Scientist: The target is the RteC protein from Sphingobacterium: MNGILALQLSFDLMIYDVHKVDYDPIKEIEAFWNHYVLDTISAHILQLLSTYLNGGLGENRLLKDEEMQEFATALYRVLIAYCIANHRNIDLRKMQLSAQAEERIGKELELSRKVAEFFGRLSK

The starting antibody Fv, numbered sequentially along its heavy (H:) and light (L:) chains, is: VH: QVQLVQSGAEVKKPGASVKVSCKASGYDFRYNSLNWMRQAPGQGLEWMGKISPATLLPTYADKFQGRVTFTLDTSISTAYMELSRLRSDDTAVYYCARTRLINYYFIIDYWGQGTLVTVSS VL: DVVMTQSPLSLPVTLGQPASISCRSSQSLVNVQGNSKLHWYLQKPGQSPQLLIYLASKRASGVPDRFSGSGSGTDFTLKISRVEAEDVGVYYCMQDYTNPDTFGQGTKLEIK

Co-folded model of the target and the binder:
């Protein structure tokens, strides 16, 4: 399908972006987390998996097909950025997220801590 | 502040093509798809499609498939819409508009000032 | 394509009085999370459209609380509790549940 071939080309070109003069893996990672909310990532991944399991035929969807393509592209772009940051020994602790992104991450971590404590009590 | 600044009005003859530009500023161009709409004089709004800077892939409304092309120049944060084989019923104000992720959903939340394209025979 | 039908198409209103605009879609706009993919825009005279309400009921930033949206599925309503002079313009509902995005015909609100 023409759309999948265009996405494949887009993915190939993303690796070449790392050689541009202004490429900054920290900025790529910041842009991802300032844009995507931590607690919605699982929902978007689950929709991607559900589309695969159902043969791509889903009505009542969270995201349209082109929005899922955008999300998948963003995931690959951020993975490249993490790889490059590690390869170049860049200190990710210097990353500065927006106040909104920091708050959303903090809320998700607090919820997950409470869930983990609950399950720890059950195993006792 | 978000701005979407469109190119100026154009007058074209039937059969010609028009290319409208939309320059974005004040936000991260990479994560916000740009939509194109039009509004014929005294009529309602019509969605023509959108293009994603993240994928570089356009989505066209079926009505315009084959006549419209969306492109981007990311180095200057500018989107382009080219409509070919113009007819008199293509006379309209053409708008670009950004889509932003709000509460898990992509919402059209800001529109350019519009570009009048007049097709006269 | 999803057809969006607005009523009334013309709405003369006395300043300070309430106004109500109806929008009906030809199919359900409810997604898996229970949100309706229905949005309201205002196009003031000589201006481009601006977002008023998204996801049927949520006010966009900077929109006064005299504007409210309600409804789910196929039937939606925009209400203005007290019309002001600055509210004059054409109101559009729009769905983005499925491509292509489609708009209602518009409701022209005027002060009588």
């Amino acid at each position: 399908m023409n759309g999948i071939l265009a996405l494949q080309l887009s993915f190939d070109l993303m690796i070449y972006d790392v050689h541009k003069v202004d490429y900054d893996p920290i900025k790529e990672i910041e842009a991802f987390w300032n844009h995507y909310v931590l607690d919605t990532i699982s929902a978007h991944i689950l929709q991607l998996l559900s589309t695969y399991l159902n043969g791509g035929l889903g009505e009542n969807r969270l995201l349209k097909d082109e929005e899922m393509q955008e999300f998948a592209t963003a995931l690959y772009r951020v993975l490249i950025a993490y790889c490059i940051a590690n390869h170049r020994n860049i200190d990710l602790r210097k990353m500065q997220l927006s106040a909104q992104a920091e708050e959303r991450i903090g809320k998700e971590l607090e919820l997950s801590r409470k869930v983990a404590e609950f399950f720890g009590r059950l195993s006792k | 502040q978000v701005q979407l600044v469109q190119s100026g009005a154009e007058v074209k003859k039937p059969g010609a093509s028009v290319k409208v530009s939309c320059k974005a500023s004040g936000y991260d161009f990479r994560y916000n798809s740009l939509n194109w709409m039009r509004q014929a004089p005294g009529q309602g709004l019509e969605w023509m499609g959108k293009i994603s800077p993240a994928t570089l892939l356009p989505t066209y409304a079926d009505k315009f498939q084959g006549r419209v092309t969306f492109t981007l120049d990311t180095s200057i944060s500018t989107a382009y819409m080219e409509l070919s084989r113009l007819r008199s019923d293509d006379t309209a104000v053409y708008y670009c508009a950004r889509t932003r992720l709000i509460n898990y959903y992509f919402i059209i939340d800001y529109w350019g000032q519009g570009t009048l394209v007049t097709v006269s025979s | 394509d999803v057809v969006m039908t607005q009523s009334p198409l013309s709405l003369p209103v006395t300043l300070g009085q309430p106004a109500s605009i109806s929008c009906r879609s030809s199919q359900s706009l409810v997604n898996v999370q229970g949100n309706s993919k229905l949005h309201w825009y205002l196009q003031k005279p000589g201006q481009s459209p601006q977002l008023l309400i998204y996801l049927a009921s949520k006010r966009a930033s900077g929109v006064p609380d005299r504007f409210s949206g309600s409804g789910s599925g196929t039937d939606f309503t925009l209400k203005i509790s007290r019309v002001e002079a600055e509210d004059v313009g054409v109101y559009y509902c729009m769905q983005d549940y499925t491509n292509p995005d489609t708009f209602g015909q518009g409701t022209k609100l005027e002060i009588k």

Colleague: All structures and binding outcomes here are predictions, with no measurements behind them.

Scientist: What does tyrosine in place of H:Lys50 do?

Colleague: The lysine forms salt bridges with target Glu66 and Glu67, although it lies near target Lys64. The mutation is predicted to be deleterious. No reliable pose emerges, but losing a positive charge beside two carboxylates probably outweighs any relief of repulsion.

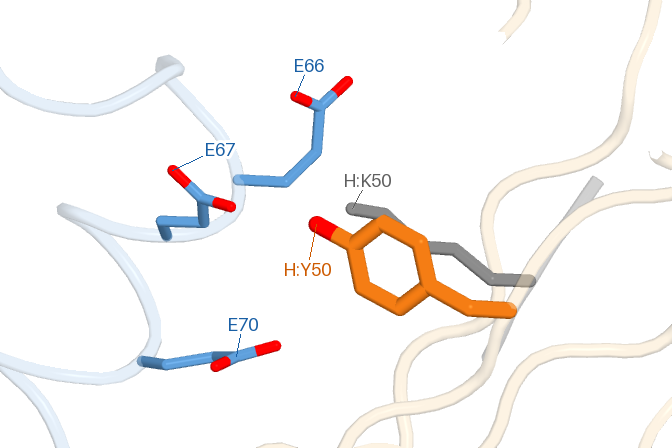
Tyrosine in place of H:Lys50 near target Glu66, Glu67 and Glu70, with the old side chain gray, the new one orange and target residues blue. Only one of the repeated predictions is pictured each time, with dashes for its possible hydrogen bonds; only those that persist from model to model count as bonds in the text.

Scientist: And tryptophan in place of H:Arg30, with glutamine in place of H:Tyr31?

Colleague: In CDR-H1, the arginine pairs with target Glu28, while the tyrosine lies against target Ala31, His35 and Tyr36. The calculation disfavors this variant and cannot place it confidently. Lost aromatic packing may contribute, but neither mutation can be singled out.

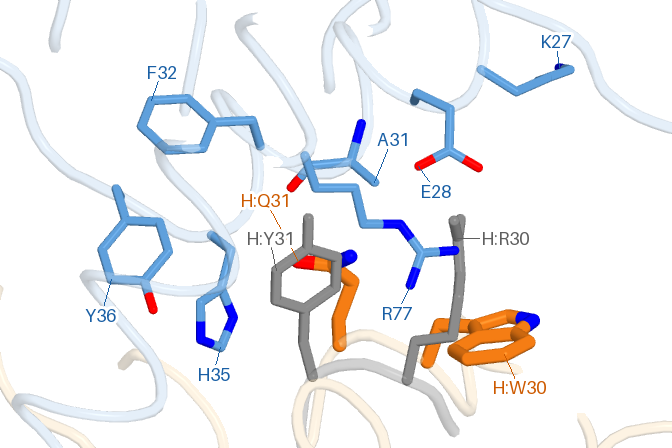
Tryptophan in place of H:Arg30 and glutamine in place of H:Tyr31, near target Glu28, His35 and Tyr36.

Scientist: What about phenylalanine in place of H:Ser52, plus serine in place of L:Asp101?

Colleague: H:Ser52 hydrogen-bonds to target Glu70, and L:Asp101 forms a salt bridge with target Lys64. Together the mutations are expected to reduce affinity. The pose is uncertain; losing either polar interaction could be responsible.

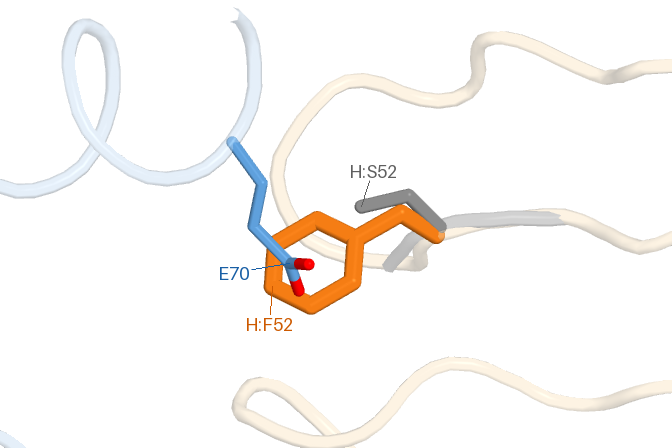
Phenylalanine in place of H:Ser52, overlaid on the earlier design's pose beside target Glu70.

Scientist: How does arginine in place of L:Tyr97 fare?

Colleague: This CDR-L3 tyrosine only grazes target Glu59 and Lys64. Predicted binding is reduced, with no dependable pose, and those faint contacts do not explain why. The starting sequence remains the working design.

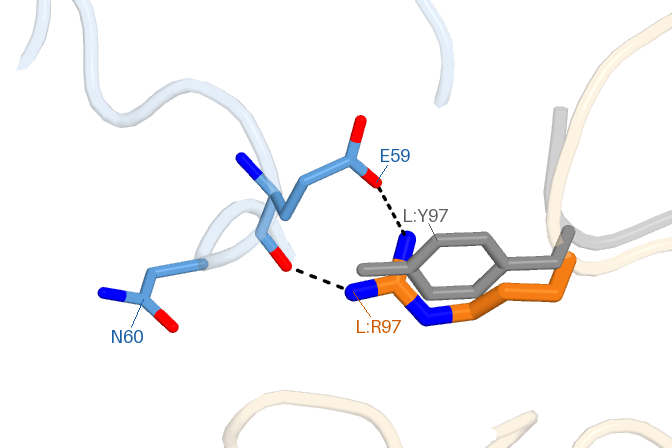
Arginine in place of L:Tyr97, near target Glu59 and Asn60.

Scientist: And aspartate in place of L:Asn31?

Colleague: The asparagine, in CDR-L1, brushes target Arg61 and Leu62. The calculation strongly favors this variant, which becomes the working design. The aspartate rests against Leu62, while H:Leu101 gains packing and H:Asn103 a backbone hydrogen bond with target Thr40. Negative charge may suit the neighborhood of Arg61, though no salt bridge appears.

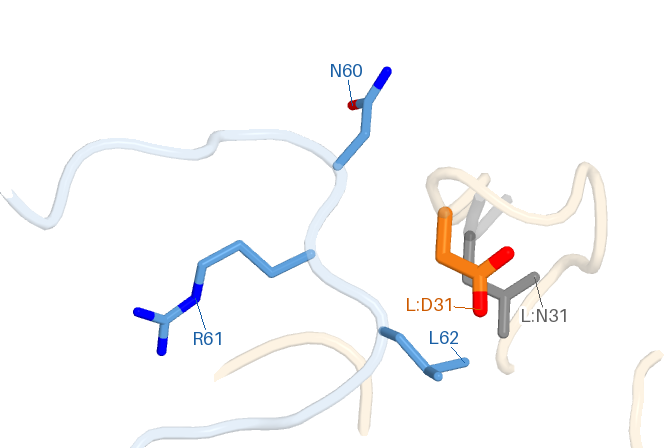
Aspartate in place of L:Asn31, near target Asn60, Arg61 and Leu62.

Scientist: What happens with tyrosine in place of H:Pro53?

Colleague: The CDR-H2 proline hardly reaches target Arg77. The mutation is predicted to be neutral and is not kept. The tyrosine finds no stable partner, and H:Thr55 loses contact with target Thr73, so the ring seems to add nothing useful.

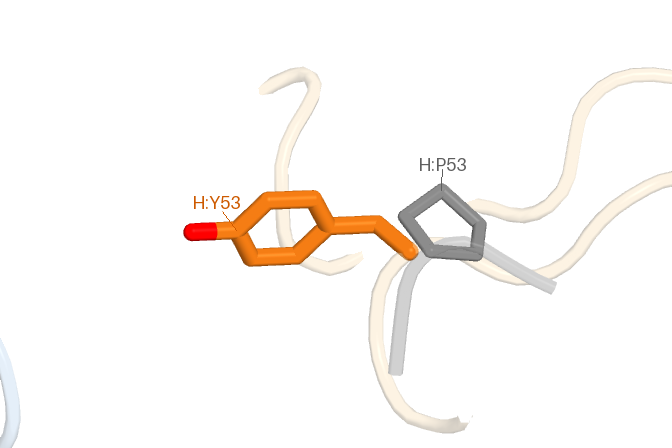
Tyrosine in place of H:Pro53, with no target residue close enough to draw.

Scientist: What about phenylalanine in place of H:Leu101?

Colleague: This CDR-H3 leucine nestles against target Tyr36 and Thr40. Predicted binding is greatly reduced. There is no trustworthy pose, but a larger, flat ring may fit that helical surface poorly.

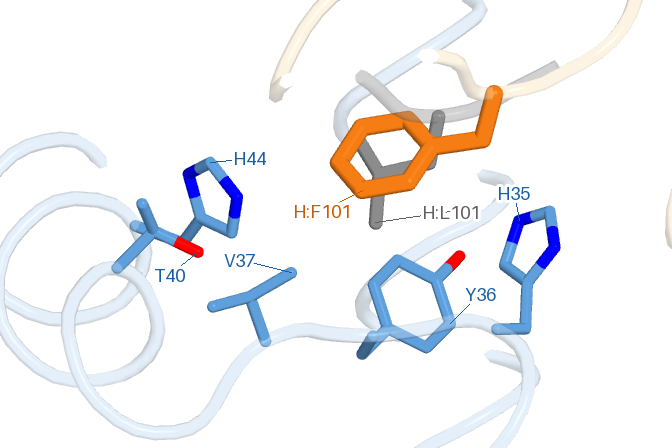
Phenylalanine in place of H:Leu101, near target His35, Tyr36 and Thr40.

Scientist: And leucine in place of H:Arg30?

Colleague: The arginine pairs with target Glu28 but now also sits near the like-charged target Arg77. Predicted binding is essentially unchanged, so arginine stays. Leucine packs against Arg77, while H:Ala54 loses its hydrogen bond to that residue and H:Thr55 loses contact with target Leu7 and Gln69. Gains and losses plausibly cancel.

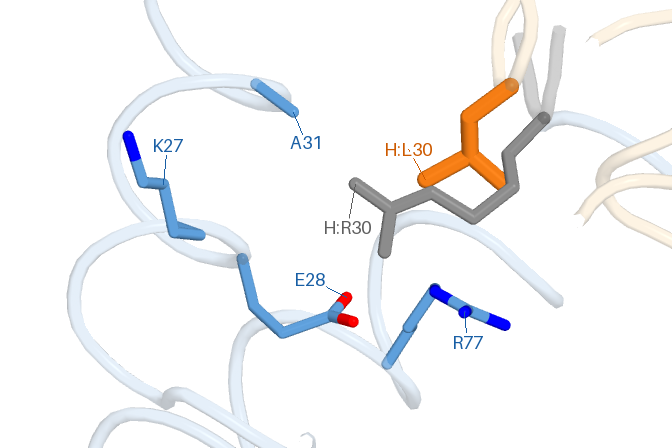
Leucine in place of H:Arg30, near target Glu28 and Arg77.

Scientist: How about tryptophan in place of L:Tyr97?

Colleague: In the working design, the tyrosine lies against target Asn60 and hydrogen-bonds to its backbone and side chain. Tryptophan is predicted to be strongly deleterious, and its placement is unresolved. Since arginine is also disfavored, this loop probably suits tyrosine's particular shape and hydroxyl.

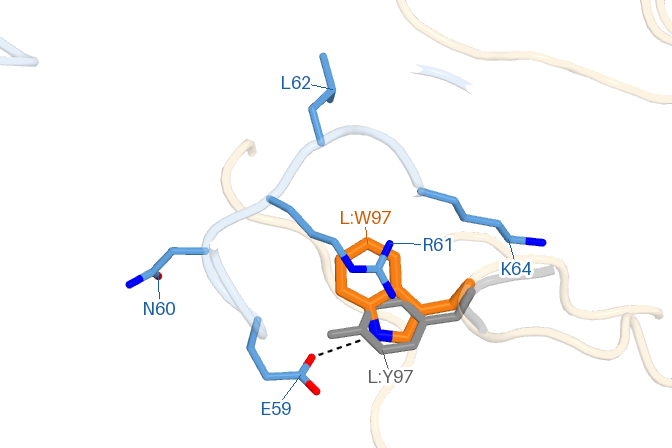
Tryptophan in place of L:Tyr97, near target Glu59, Asn60 and Lys64.

Scientist: What does isoleucine in place of H:Ala54 do?

Colleague: The alanine touches target Thr73 and makes backbone hydrogen bonds to target Ser10 and Arg77. The mutation is expected to enhance affinity and joins the working design. Isoleucine spans target Glu70, Thr73 and Ala74, probably burying more of that helix. H:Tyr31 also gains a backbone hydrogen bond to target His35, which H:Leu101 now contacts too.

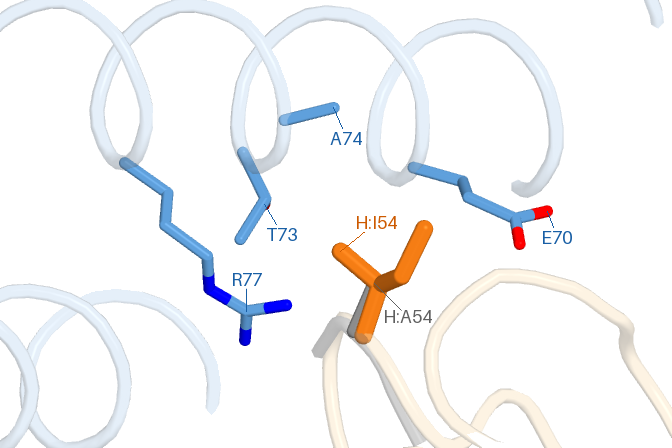
Isoleucine in place of H:Ala54, near target Glu70, Thr73, Ala74 and Arg77.

Scientist: And valine in place of H:Arg30?

Colleague: The arginine still has its salt bridge to target Glu28. Predicted binding is improved, and valine is carried forward. It merely skims target Arg77, so the contacts do not explain the gain. The salt bridge appears dispensable, but leucine's neutral result comes from a design with H:Ala54, which prevents a clean comparison.

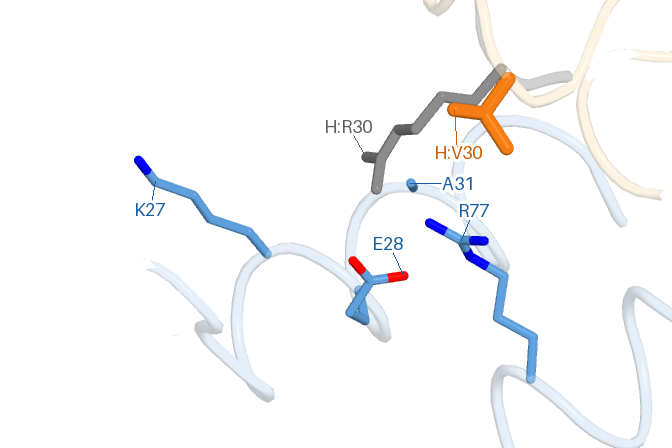
Valine in place of H:Arg30, near target Glu28 and Arg77.

Scientist: What about glycine in place of H:Asn103, with tyrosine in place of L:Gln33?

Colleague: The asparagine's backbone hydrogen-bonds to target Thr40, and the glutamine lightly contacts target Ala43 and Leu62. The pair is predicted to be beneficial, so both enter the working design. Glycine keeps the backbone bond, while tyrosine settles against Ala43 and Leu62. Better coverage of that nonpolar patch is a plausible reason, though either mutation could contribute.

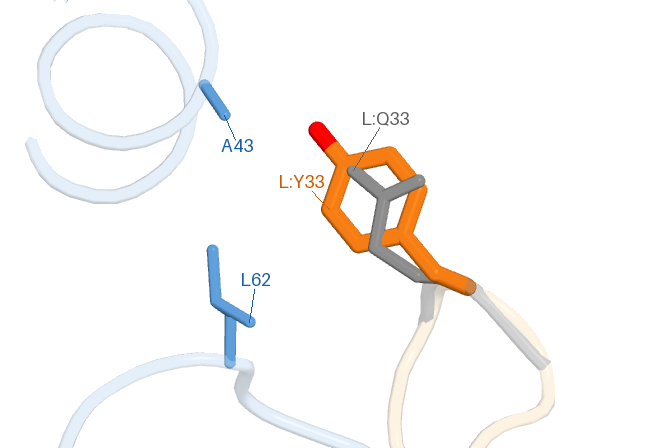
Tyrosine in place of L:Gln33, near target Ala43 and Leu62.

Scientist: How does tyrosine in place of H:Ile54 fare?

Colleague: The isoleucine now sits against target Glu70, Thr73, Ala74 and Arg77. Tyrosine is strongly disfavored by the calculation, leaving no convincing pose. The site seems to have room for more than alanine, but not for this long aromatic side chain.

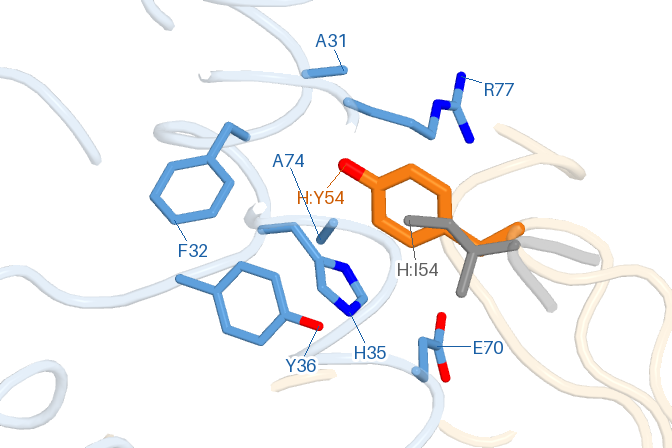
Tyrosine in place of H:Ile54, near target Glu70, Ala74 and Arg77.

Scientist: And phenylalanine in place of H:Leu101 in this working design?

Colleague: Here the leucine contacts target His35, Tyr36 and Thr40. The mutation is again expected to reduce affinity sharply. The ring keeps His35 and Tyr36 but loses Thr40. Although H:Ser52 gains a hydrogen bond to target Glu70, H:Gly103 loses its bond to Thr40, and H:Tyr104 loses contact with target Ala43. The extra bulk probably unseats CDR-H3.

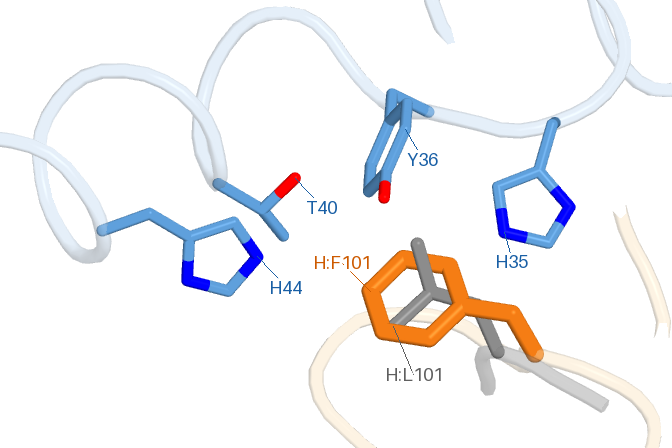
Phenylalanine in place of H:Leu101, near target His35, Tyr36, Thr40 and His44.

Scientist: Which design ranks highest overall?

Colleague: The one carrying H:Val30, H:Ile54, H:Gly103, L:Asp31 and L:Tyr33. Its predicted binding is greatly improved over the start, and its interface is modelled with confidence.

Its sequence is: VH: QVQLVQSGAEVKKPGASVKVSCKASGYDFVYNSLNWMRQAPGQGLEWMGKISPITLLPTYADKFQGRVTFTLDTSISTAYMELSRLRSDDTAVYYCARTRLIGYYFIIDYWGQGTLVTVSS VL: DVVMTQSPLSLPVTLGQPASISCRSSQSLVDVYGNSKLHWYLQKPGQSPQLLIYLASKRASGVPDRFSGSGSGTDFTLKISRVEAEDVGVYYCMQDYTNPDTFGQGTKLEIK

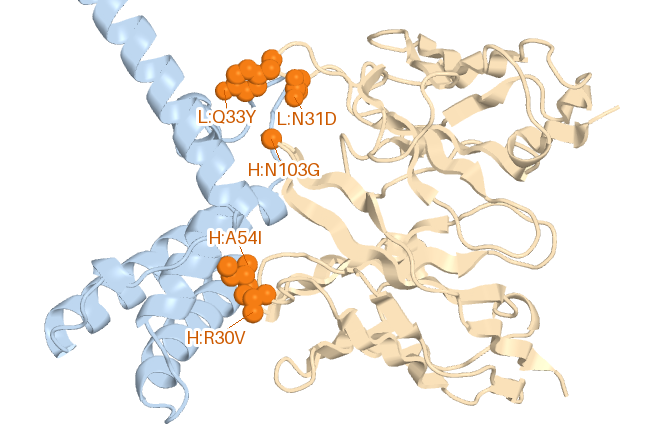
The whole final complex, with the target pale blue, the binder pale orange and side chains that differ from the start as orange spheres.

Scientist: So what does this target want from a binder?

Colleague: Against its helices, the predictions favor medium-sized aliphatic side chains: H:Ile54 by target Thr73 and Ala74, and H:Leu101 by target His35, Tyr36 and Thr40. Along its loop, they favor L:Asp31 beside target Leu62 and L:Tyr97 hydrogen-bonding to target Asn60. L:Tyr33 over target Ala43 and Leu62 is favored together with H:Gly103.

They also favor keeping the positive H:Lys50 opposite target Glu66. The aromatic H:Tyr31, the small H:Ser52 and the acidic L:Asp101 facing target Lys64 look worth preserving, though that evidence comes from paired mutations. H:Val30 shows that position needs no charge in these models.

The calculation most strongly disfavors larger aromatic replacements where the fit is already close: tyrosine in place of H:Ile54, phenylalanine in place of H:Leu101 and tryptophan in place of L:Tyr97.